Engineer: The target is the spore coat protein U/FanG domain-containing protein from Planctobacterium marinum.

Target sequence: MKYASGSALVAIVTIAALQANAKISLEDTAQTSFDIGGEIAAECKVSNATSDNATSLDLSNASAQTAGTLSVWCNTGQNVADTTYSSANNGFLIDESGNQIAYNINVGDQANSLSLSSPQTVQQANGTGTGGDSEATDVAIIPQVNGFESSGSYSDTISVTVTYN

Starting nanobody, numbered sequentially along the chain: QVQLQESGGGSVQPGGSLTLSCAASGYTSSIRAVGWFRQAPGKENEGVAAILILTGSATYADSVKGRFTISRDNAKDTVYLRMNSLKPEDTAIYYCASAQAMNLEPDQYDYWGQGTQVTVSS

Structure prediction before any mutation:
């Protein structure tokens, strides 16, 4: 019937090793690894070079008149960028009296006679690359005129936004 | 010359789904953007969705955002419009068209298909 054993209380002292640096153990192998990494954020750049005539267009002439060039670069994609053109005056040159002249634009060889009554997105095949270089794209203005327009100082602002893919 | 042919139209109950196809032939390498447009009886032609062929970037009319999806299969020269959660007001003749730039303006599109009827019966 039921054990009566003399009890010795054994205090187990656990000694925690302080780990300052990696130490070799007998269970380690001849190989180890650790991960490295980093990120480069996606970005686009756009610049323009306006011609001297950009603010002195012949608004009695309905032919295309180059107003400047755009250079586009993105660090993503290959040779294609989405470039959105918008007009502050929704496709009108407007003078100080509120007289309006409609106009369209050409974007290089990619698009002809685009209306900017709302934003237009063009695929520019030379807008991206690993070299950081891009060829400039001509932007031309095509006034929608017949020669009977009111005298005045007409202006608009075209905004260009580049989106990477 | 570019030619466009729509298919996939038909009748469906409200809440149903249809997928339209726009097959391109001829000088298809000149196509930069494809748009879907619709015209209901007594209404003007209106933009529904458009896609850029090379990048696949798309835009949608507010009335269809979240319900319609435009996509392309460049190997087949085909653009699709998947229409979910269809409503009676989506009833129209649907046209595809091609252009040099993406927009929802019918008068900016160069080549047009013949149209396909979509009917959502209430």
């Amino acid at each position: 019937m039921k054990y009566a054993s003399g009890s010795a209380l054994v205090a187990i002292v656990t000694i925690a090793a302080l780990q300052a640096n990696a130490k070799i153990s007998l269970e380690d192998t001849a190989q180890t690894s650790f991960d490295i990494g980093g990120e480069i954020a996606a970005e686009c750049k756009v610049s323009n070079a306006t011609s001297d005539n950009a603010t002195s267009l012949d608004l009695s002439n309905a032919s295309a008149q180059t107003a400047g060039t755009l250079s586009v670069w993105c660090n993503t994609g290959q040779n294609v960028a989405d470039t959105t053109y918008s007009s502050a005056n929704n496709g009108f040159l407007i003078d100080e009296s509120g007289n309006q002249i409609a106009y369209n634009i050409n974007v290089g060889d990619q698009a002809n006679s685009l209306s900017l009554s709302s934003p237009q997105t063009v695929q520019q095949a030379n807008g991206t690359g690993t070299g950081g270089d891009s060829e400039a794209t001509d932007v031309a203005i095509i006034p929608q005129v017949n020669g009977f327009e009111s005298s005045g100082s007409y202006s608009d602002t075209i905004s260009v936004t580049v989106t990477y893919n | 010359q570019v030619q466009l042919q729509e298919s996939g139209g038909g009748s469906v109950q409200p809440g149903g789904s249809l997928t339209l196809s726009c097959a391109a032939s001829g000088y298809t390498s000149s196509i930069r953007a494809v748009g879907w447009f619709r015209q209901a009886p007594g209404k003007e032609n209106e933009g529904v969705a458009a896609i850029l062929i090379l990048t696949g970037s798309a835009t949608y009319a507010d009335s269809v955002k979240g319900r319609f999806t435009i996509s392309r299969d460049n190997a087949k020269d085909t653009v699709y419009l998947r229409m979910n959660s269809l409503k009676p007001e989506d009833t129209a003749i649907y046209y595809c068209a091609s252009a040099q730039a993406m927009n929802l303006e019918p008068d900016q599109y160069d080549y047009w298909g013949q149209g396909t009827q979509v009917t959502v019966s209430s």

Analyst: Nothing here is measured in a lab: the structures are computed, and each effect is judged by a prediction model's score for the interface.

Engineer: What happens with R32S, in the nanobody's CDR1?

Analyst: Computed binding goes up. Arg32 only grazes the target's Asp109, Gln110 and Gln123, and Ser32 keeps just a faint touch on Gln123. The long, charged side chain may cost more to accommodate than it returns, but the contacts don't establish that. This mutant becomes the template, the design that substitutions are made on and compared with.

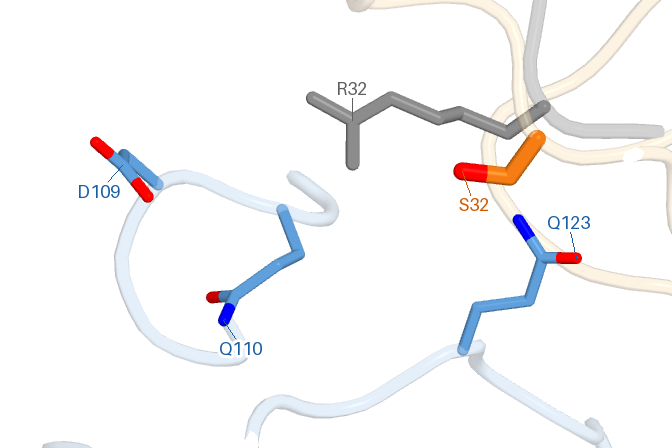
R32S near target Asp109, Gln110 and Gln123, with the old side chain in gray, the new one in orange and target residues in blue. Dashes in these pictures mark polar contacts in a single prediction; the discussion ignores those that don't recur across predictions.

Engineer: How about L54I+T55I+S57K, all in CDR2?

Analyst: It falls far behind in the prediction, and the model can no longer place the nanobody reliably. In the template, Leu54 rests against the target's Gln123, Thr55 hydrogen-bonds to target Asp82, and Ser57 bonds to both Asp82 and Asn165. Isoleucine and lysine remove those hydroxyls, a plausible cause, although the substitutions aren't separated here.

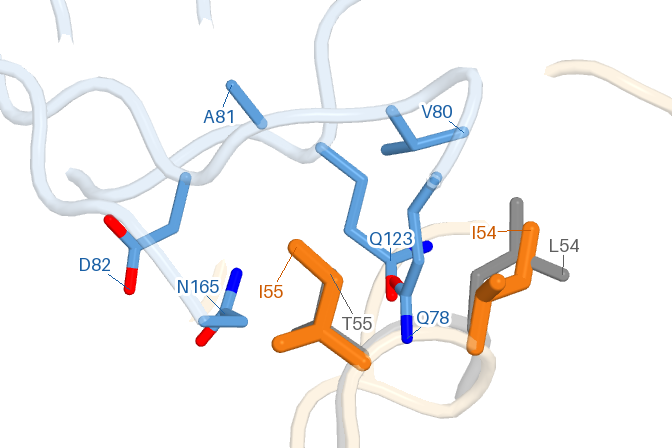
T55I and L54I, with target Val80, Asp82, Gln123 and Asn165.

Engineer: And S32I+S57G+Q100N, which also reaches into CDR3?

Analyst: That mutant is far inferior by the score. Ile32 gains contact with the target's Gln110, and Asn100 preserves the contacts of Gln100 with target Ala111 and the Asn112 backbone. Gly57, however, loses serine's hydrogen bonds to Asp82 and Asn165. The binder's Thr55 also loses its backbone bond to Gln123, and its Leu52 comes away from Thr121. I suspect a loosened CDR2, without being able to blame one substitution.

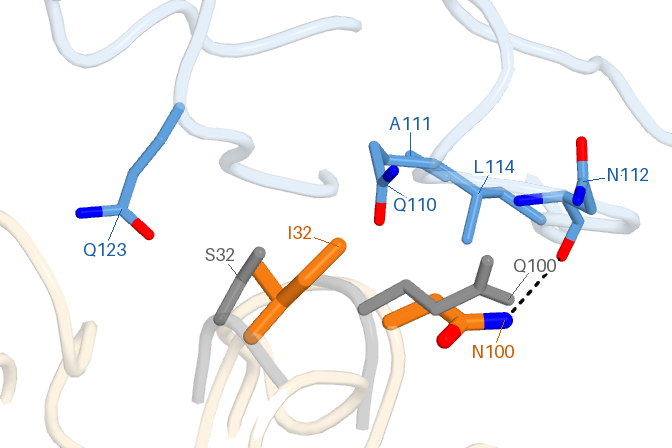
Q100N and S32I, with target Gln110, Ala111, Asn112 and Gln123.

Engineer: What does T55Q+S57Y+Q108L do?

Analyst: Computed binding goes down sharply, and no dependable binding position emerges. In the template, Thr55 fits against the target's Val80, Asp82 and Asn165, with Ser57 beside it. Glutamine and tyrosine can form hydrogen bonds too, but their polar groups lie much farther from the backbone and may overshoot. Leucine also cannot make the bonds from Gln108, in CDR3, to target Gln120 and the Ser115 backbone.

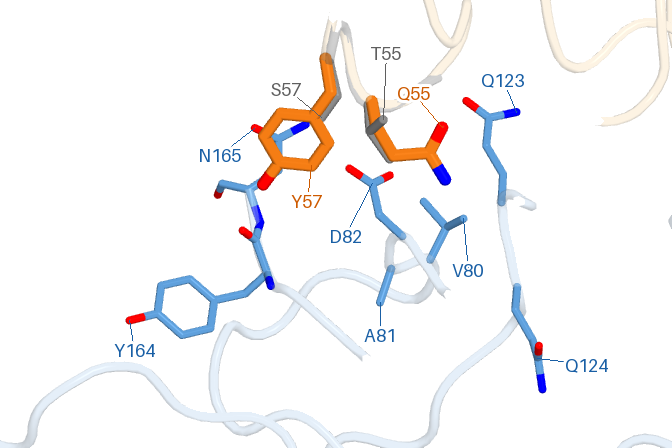
S57Y and T55Q laid onto the template's pose, with target Val80, Asp82, Gln123 and Asn165.

Engineer: Where does S32F+M102I+N103F land?

Analyst: Far behind the template in the prediction, with its placement uncertain. The binder's Met102 normally lies against target Thr121, the two joined backbone to backbone, while Asn103 hydrogen-bonds to target Gln120. A beta-branched isoleucine could disturb that pairing, and phenylalanine lacks asparagine's amide. Phe32 adds bulk at the edge as well, so the cause remains open.

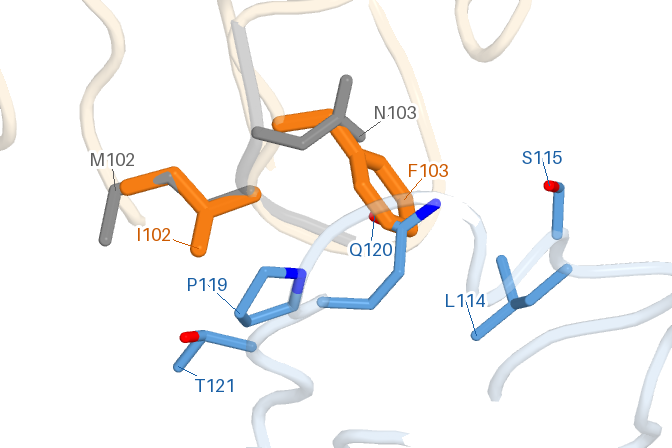
N103F and M102I laid onto the template's pose, with target Pro119, Gln120 and Thr121.

Engineer: What about S57D alone?

Analyst: It is inferior by the score. Ser57's hydrogen bonds to the target's Asp82 and Asn165 give way to a carboxylate pressed against Asp82. Aspartate normally cannot donate a hydrogen bond, and like charges repel, so this spot probably prefers a small, neutral donor.

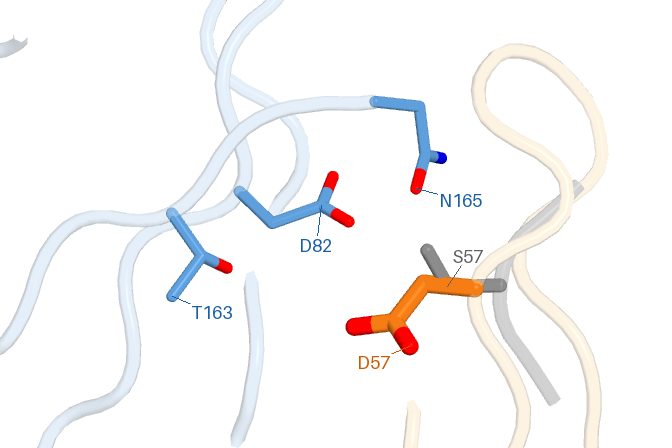
S57D, with target Asp82, Thr163 and Asn165.

Engineer: And A101R, in CDR3?

Analyst: Computed binding goes down steeply, and the model finds no convincing way to seat the mutant. Ala101 tucks its methyl group against the target's Leu114 and Gln120. The likely explanation is that this snug, partly hydrophobic spot cannot take a long, charged side chain.

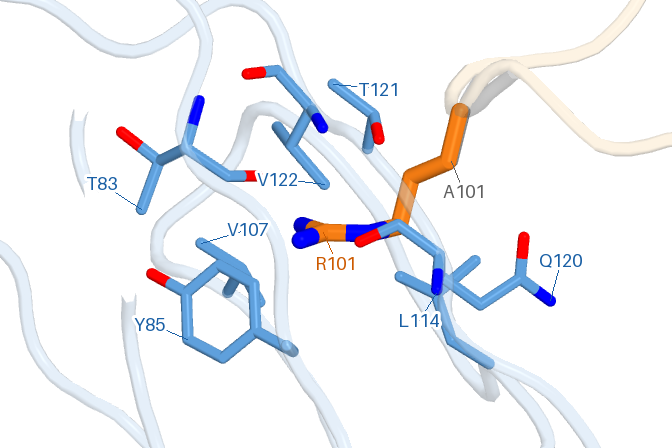
A101R laid onto the template's pose, with target Leu114, Gln120, Thr121 and Val122.

Engineer: How does T55S+S57P+N103K fare?

Analyst: It comes out far behind in the prediction, without a trustworthy arrangement to inspect. Serine keeps the hydroxyl of Thr55 but drops its methyl, which may help it fit against the target's Val80. Proline removes Ser57's donor to Asp82 and Asn165 and constrains the backbone. Lysine replaces the short amide with which Asn103 bonds to target Gln120. Any of these could contribute.

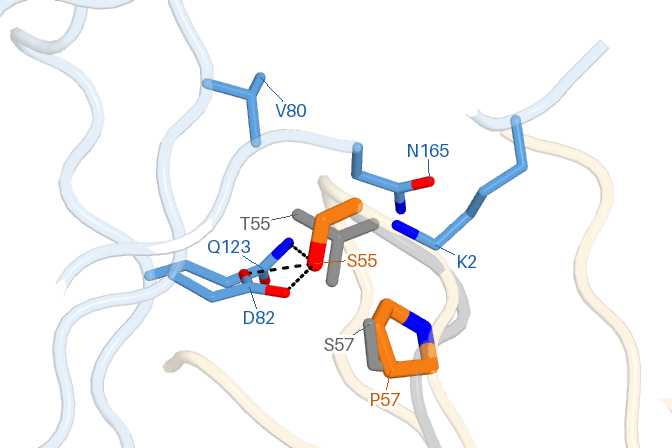
T55S and S57P, with target Val80, Asp82, Gln123 and Asn165.

Engineer: What is the effect of Q100D?

Analyst: This mutant is superior by the score and becomes the template, with Ser32 retained. Like glutamine, Asp100 sits against the target's Ala111 and hydrogen-bonds to the backbone of Asn112. A shorter, charged acceptor might hold a backbone NH more firmly with less flexibility to lose, but the unchanged contacts don't themselves explain the gain.

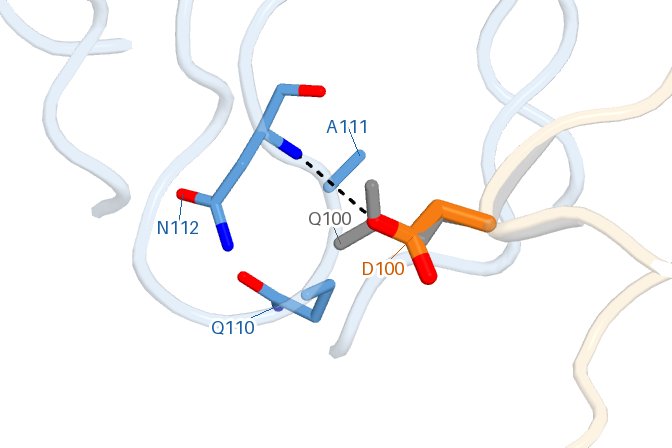
Q100D, with target Gln110, Ala111 and Asn112.

Engineer: What comes of L54N+T55N+S57T?

Analyst: A large drop in computed binding. Asn55 and Thr57 still hydrogen-bond to the target's Asp82, but the backbone bonds from binder positions 53, 54 and 55 to target Gln123 disappear. Position 57 loses its bond to Asn165, though the backbone of Asn55 gains one, and the binder's Leu52 leaves Thr121. Satisfying Asp82 seems insufficient when the loop's backbone loses its hold on Gln123.

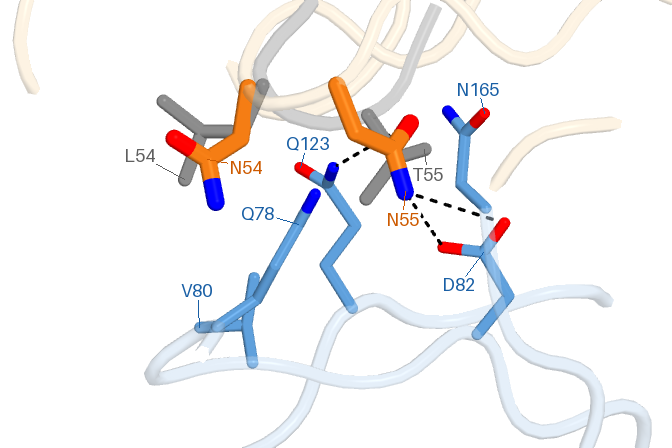
T55N and L54N, with target Val80, Asp82, Gln123 and Asn165.

Engineer: And L52F, also in CDR2?

Analyst: By the score it is far inferior. Leu52 lies against the target's Thr121 and Gln123, and phenylalanine extends that to Asp82 and Val122. Yet the binder's Ile53 and Leu54 lose their backbone bonds to Gln123, which new contacts from Leu54 to Val80 and Thr55 to Gln123 apparently don't offset. The ring probably nudges the loop out of position, so touching more of the target need not help.

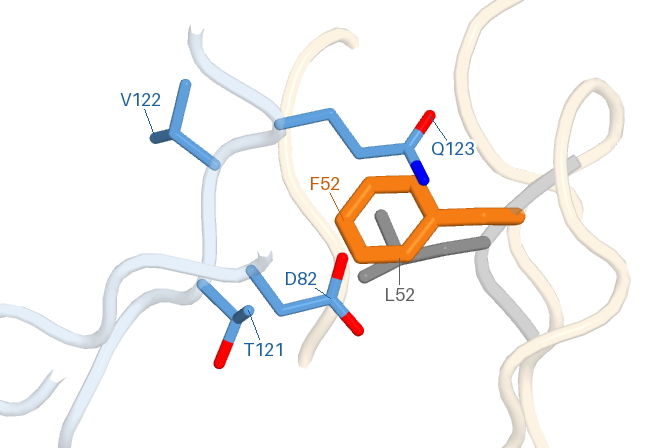
L52F, with target Asp82, Thr121, Val122 and Gln123.

Engineer: What about S30K+I53T+Q108L, one in each CDR?

Analyst: It comes out ahead in the prediction, and all three substitutions join the template. Position 30 has no lasting target contact as serine or lysine, and Thr53 keeps the backbone bond to target Gln123. Leu108 gives up glutamine's bonds to Gln120 and the Ser115 backbone, merely skimming that region. The binder's Glu105 also loses its bond to Ser118, Leu52 leaves Thr121, and Asn103 sits less closely against Gln120.

These losses don't account for a gain, and no single substitution can take the credit. They do suggest that the bonds from positions 105 and 108 are dispensable, and that Q108L is unlikely to be the main problem in T55Q+S57Y+Q108L.

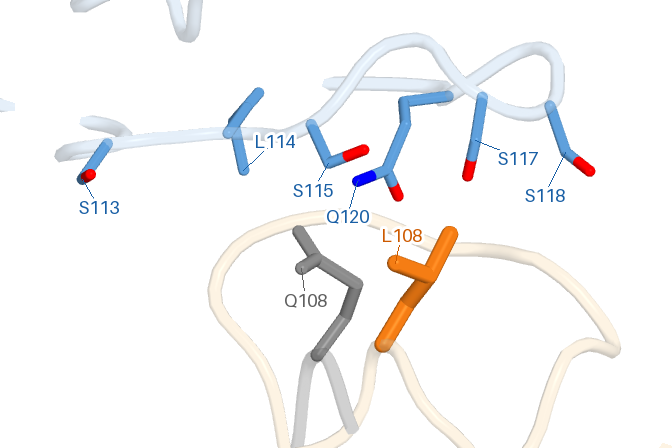
Q108L, with target Ser115, Ser117, Ser118 and Gln120.

Engineer: How does L52Q+T53Q+D100Y compare?

Analyst: Computed binding goes down heavily, and the model cannot settle on a complex. The template's Leu52 and the backbone of Thr53 both engage the target's Gln123, and flexible glutamines may support that arrangement poorly. Tyrosine meanwhile puts a large ring where Asp100 bonds to the target's Asn112 backbone. Either region could be responsible.

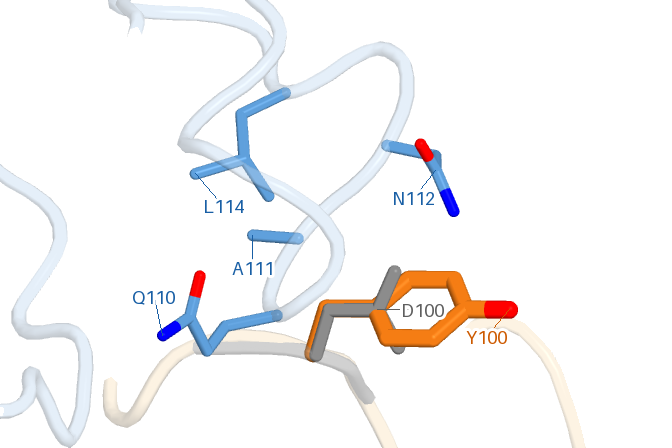
D100Y laid onto the template's pose, with target Gln110, Ala111, Asn112 and Leu114.

Engineer: And D100G by itself?

Analyst: It trails the template in the prediction. Glycine loses the hydrogen bond to the target's Asn112 backbone and only brushes Ala111. That suggests the side chain's acceptor is useful, though glycine's extra flexibility could also play a part.

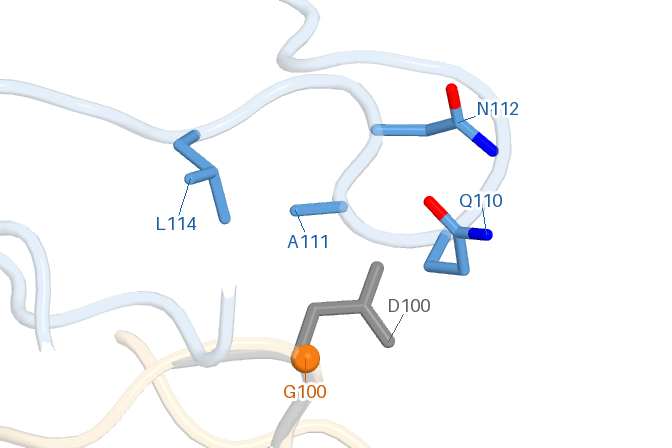
D100G, with target Gln110, Ala111, Asn112 and Leu114.

Engineer: What does L54I do alone?

Analyst: The score is about level, so the template keeps Leu54. Isoleucine preserves both the backbone bond and the side-chain contact with the target's Gln123 and also reaches Val80, while the binder's Glu105 comes against Ser118. Either aliphatic shape seems to serve. That points to the substitutions at 55 and 57 as the likelier trouble in L54I+T55I+S57K.

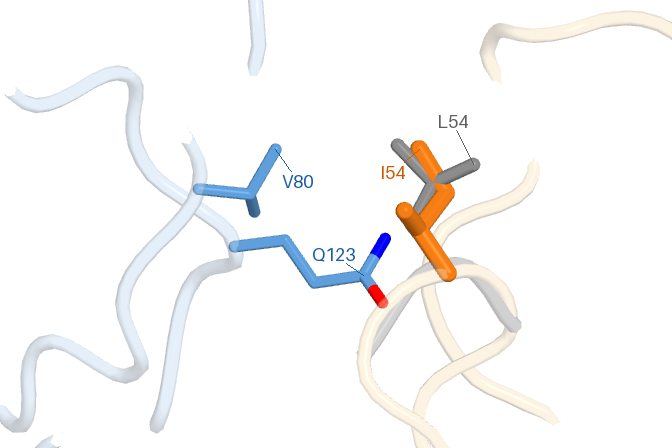
L54I, with target Val80 and Gln123.

Engineer: And S32Y?

Analyst: Computed binding is essentially unchanged, and Ser32 stays. Serine is only in glancing contact with the target's Gln110 and Gln123, whereas tyrosine settles against Gln110 for no evident benefit. Since a large ring is tolerated, size alone probably doesn't explain why serine outscores arginine here.

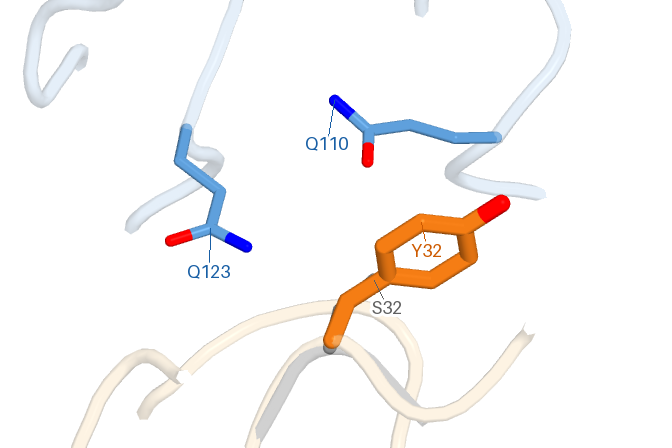
S32Y, with target Gln110 and Gln123.

Engineer: Which design is best overall?

Analyst: The one carrying S30K+R32S+I53T+Q100D+Q108L. It is far superior to the start by the score, and its interface is predicted with confidence.

Its sequence is: QVQLQESGGGSVQPGGSLTLSCAASGYTSKISAVGWFRQAPGKENEGVAAILTLTGSATYADSVKGRFTISRDNAKDTVYLRMNSLKPEDTAIYYCASADAMNLEPDLYDYWGQGTQVTVSS

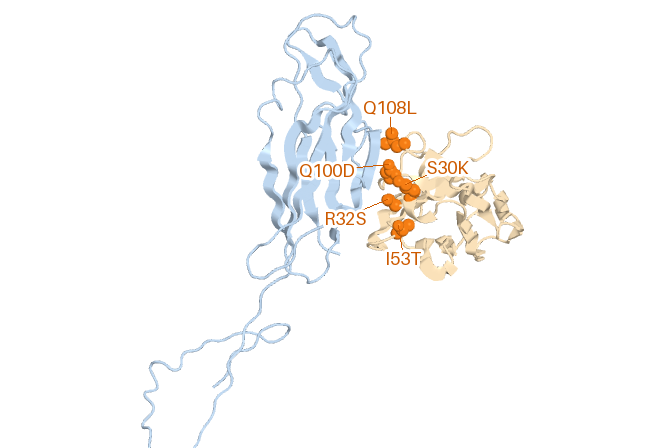
The whole final complex, with the target in pale blue, the nanobody in pale orange and the side chains that differ from the start as orange spheres.

Engineer: So what does this target want from a binder?

Analyst: The predictions favor a close fit to its strands through CDR2 and CDR3. In CDR2, the backbone at positions 53 to 55 should hydrogen-bond to the target's Gln123, supported by leucine at 52 and leucine or isoleucine at 54. Thr55 and Ser57 supply short hydroxyl side chains for target Asp82, with Thr55 also fitting against Val80 and Asn165.

In CDR3, they favor an acceptor at 100 for the target's Asn112 backbone, with aspartate ahead of glutamine, and a small alanine at 101 against Leu114 and Gln120. Met102 pairs its backbone with target Thr121 and Asn103 bonds to Gln120, though those two binder positions are only ever changed in combinations. Positions 30, 32 and 108 appear more forgiving.

The substitutions the predictions most clearly disfavor are phenylalanine at 52, aspartate at 57 next to the target's Asp82, glycine at 100 and arginine at 101. Arginine at 32 is also best left behind, as is any added contact that costs CDR2 its backbone bonds to Gln123.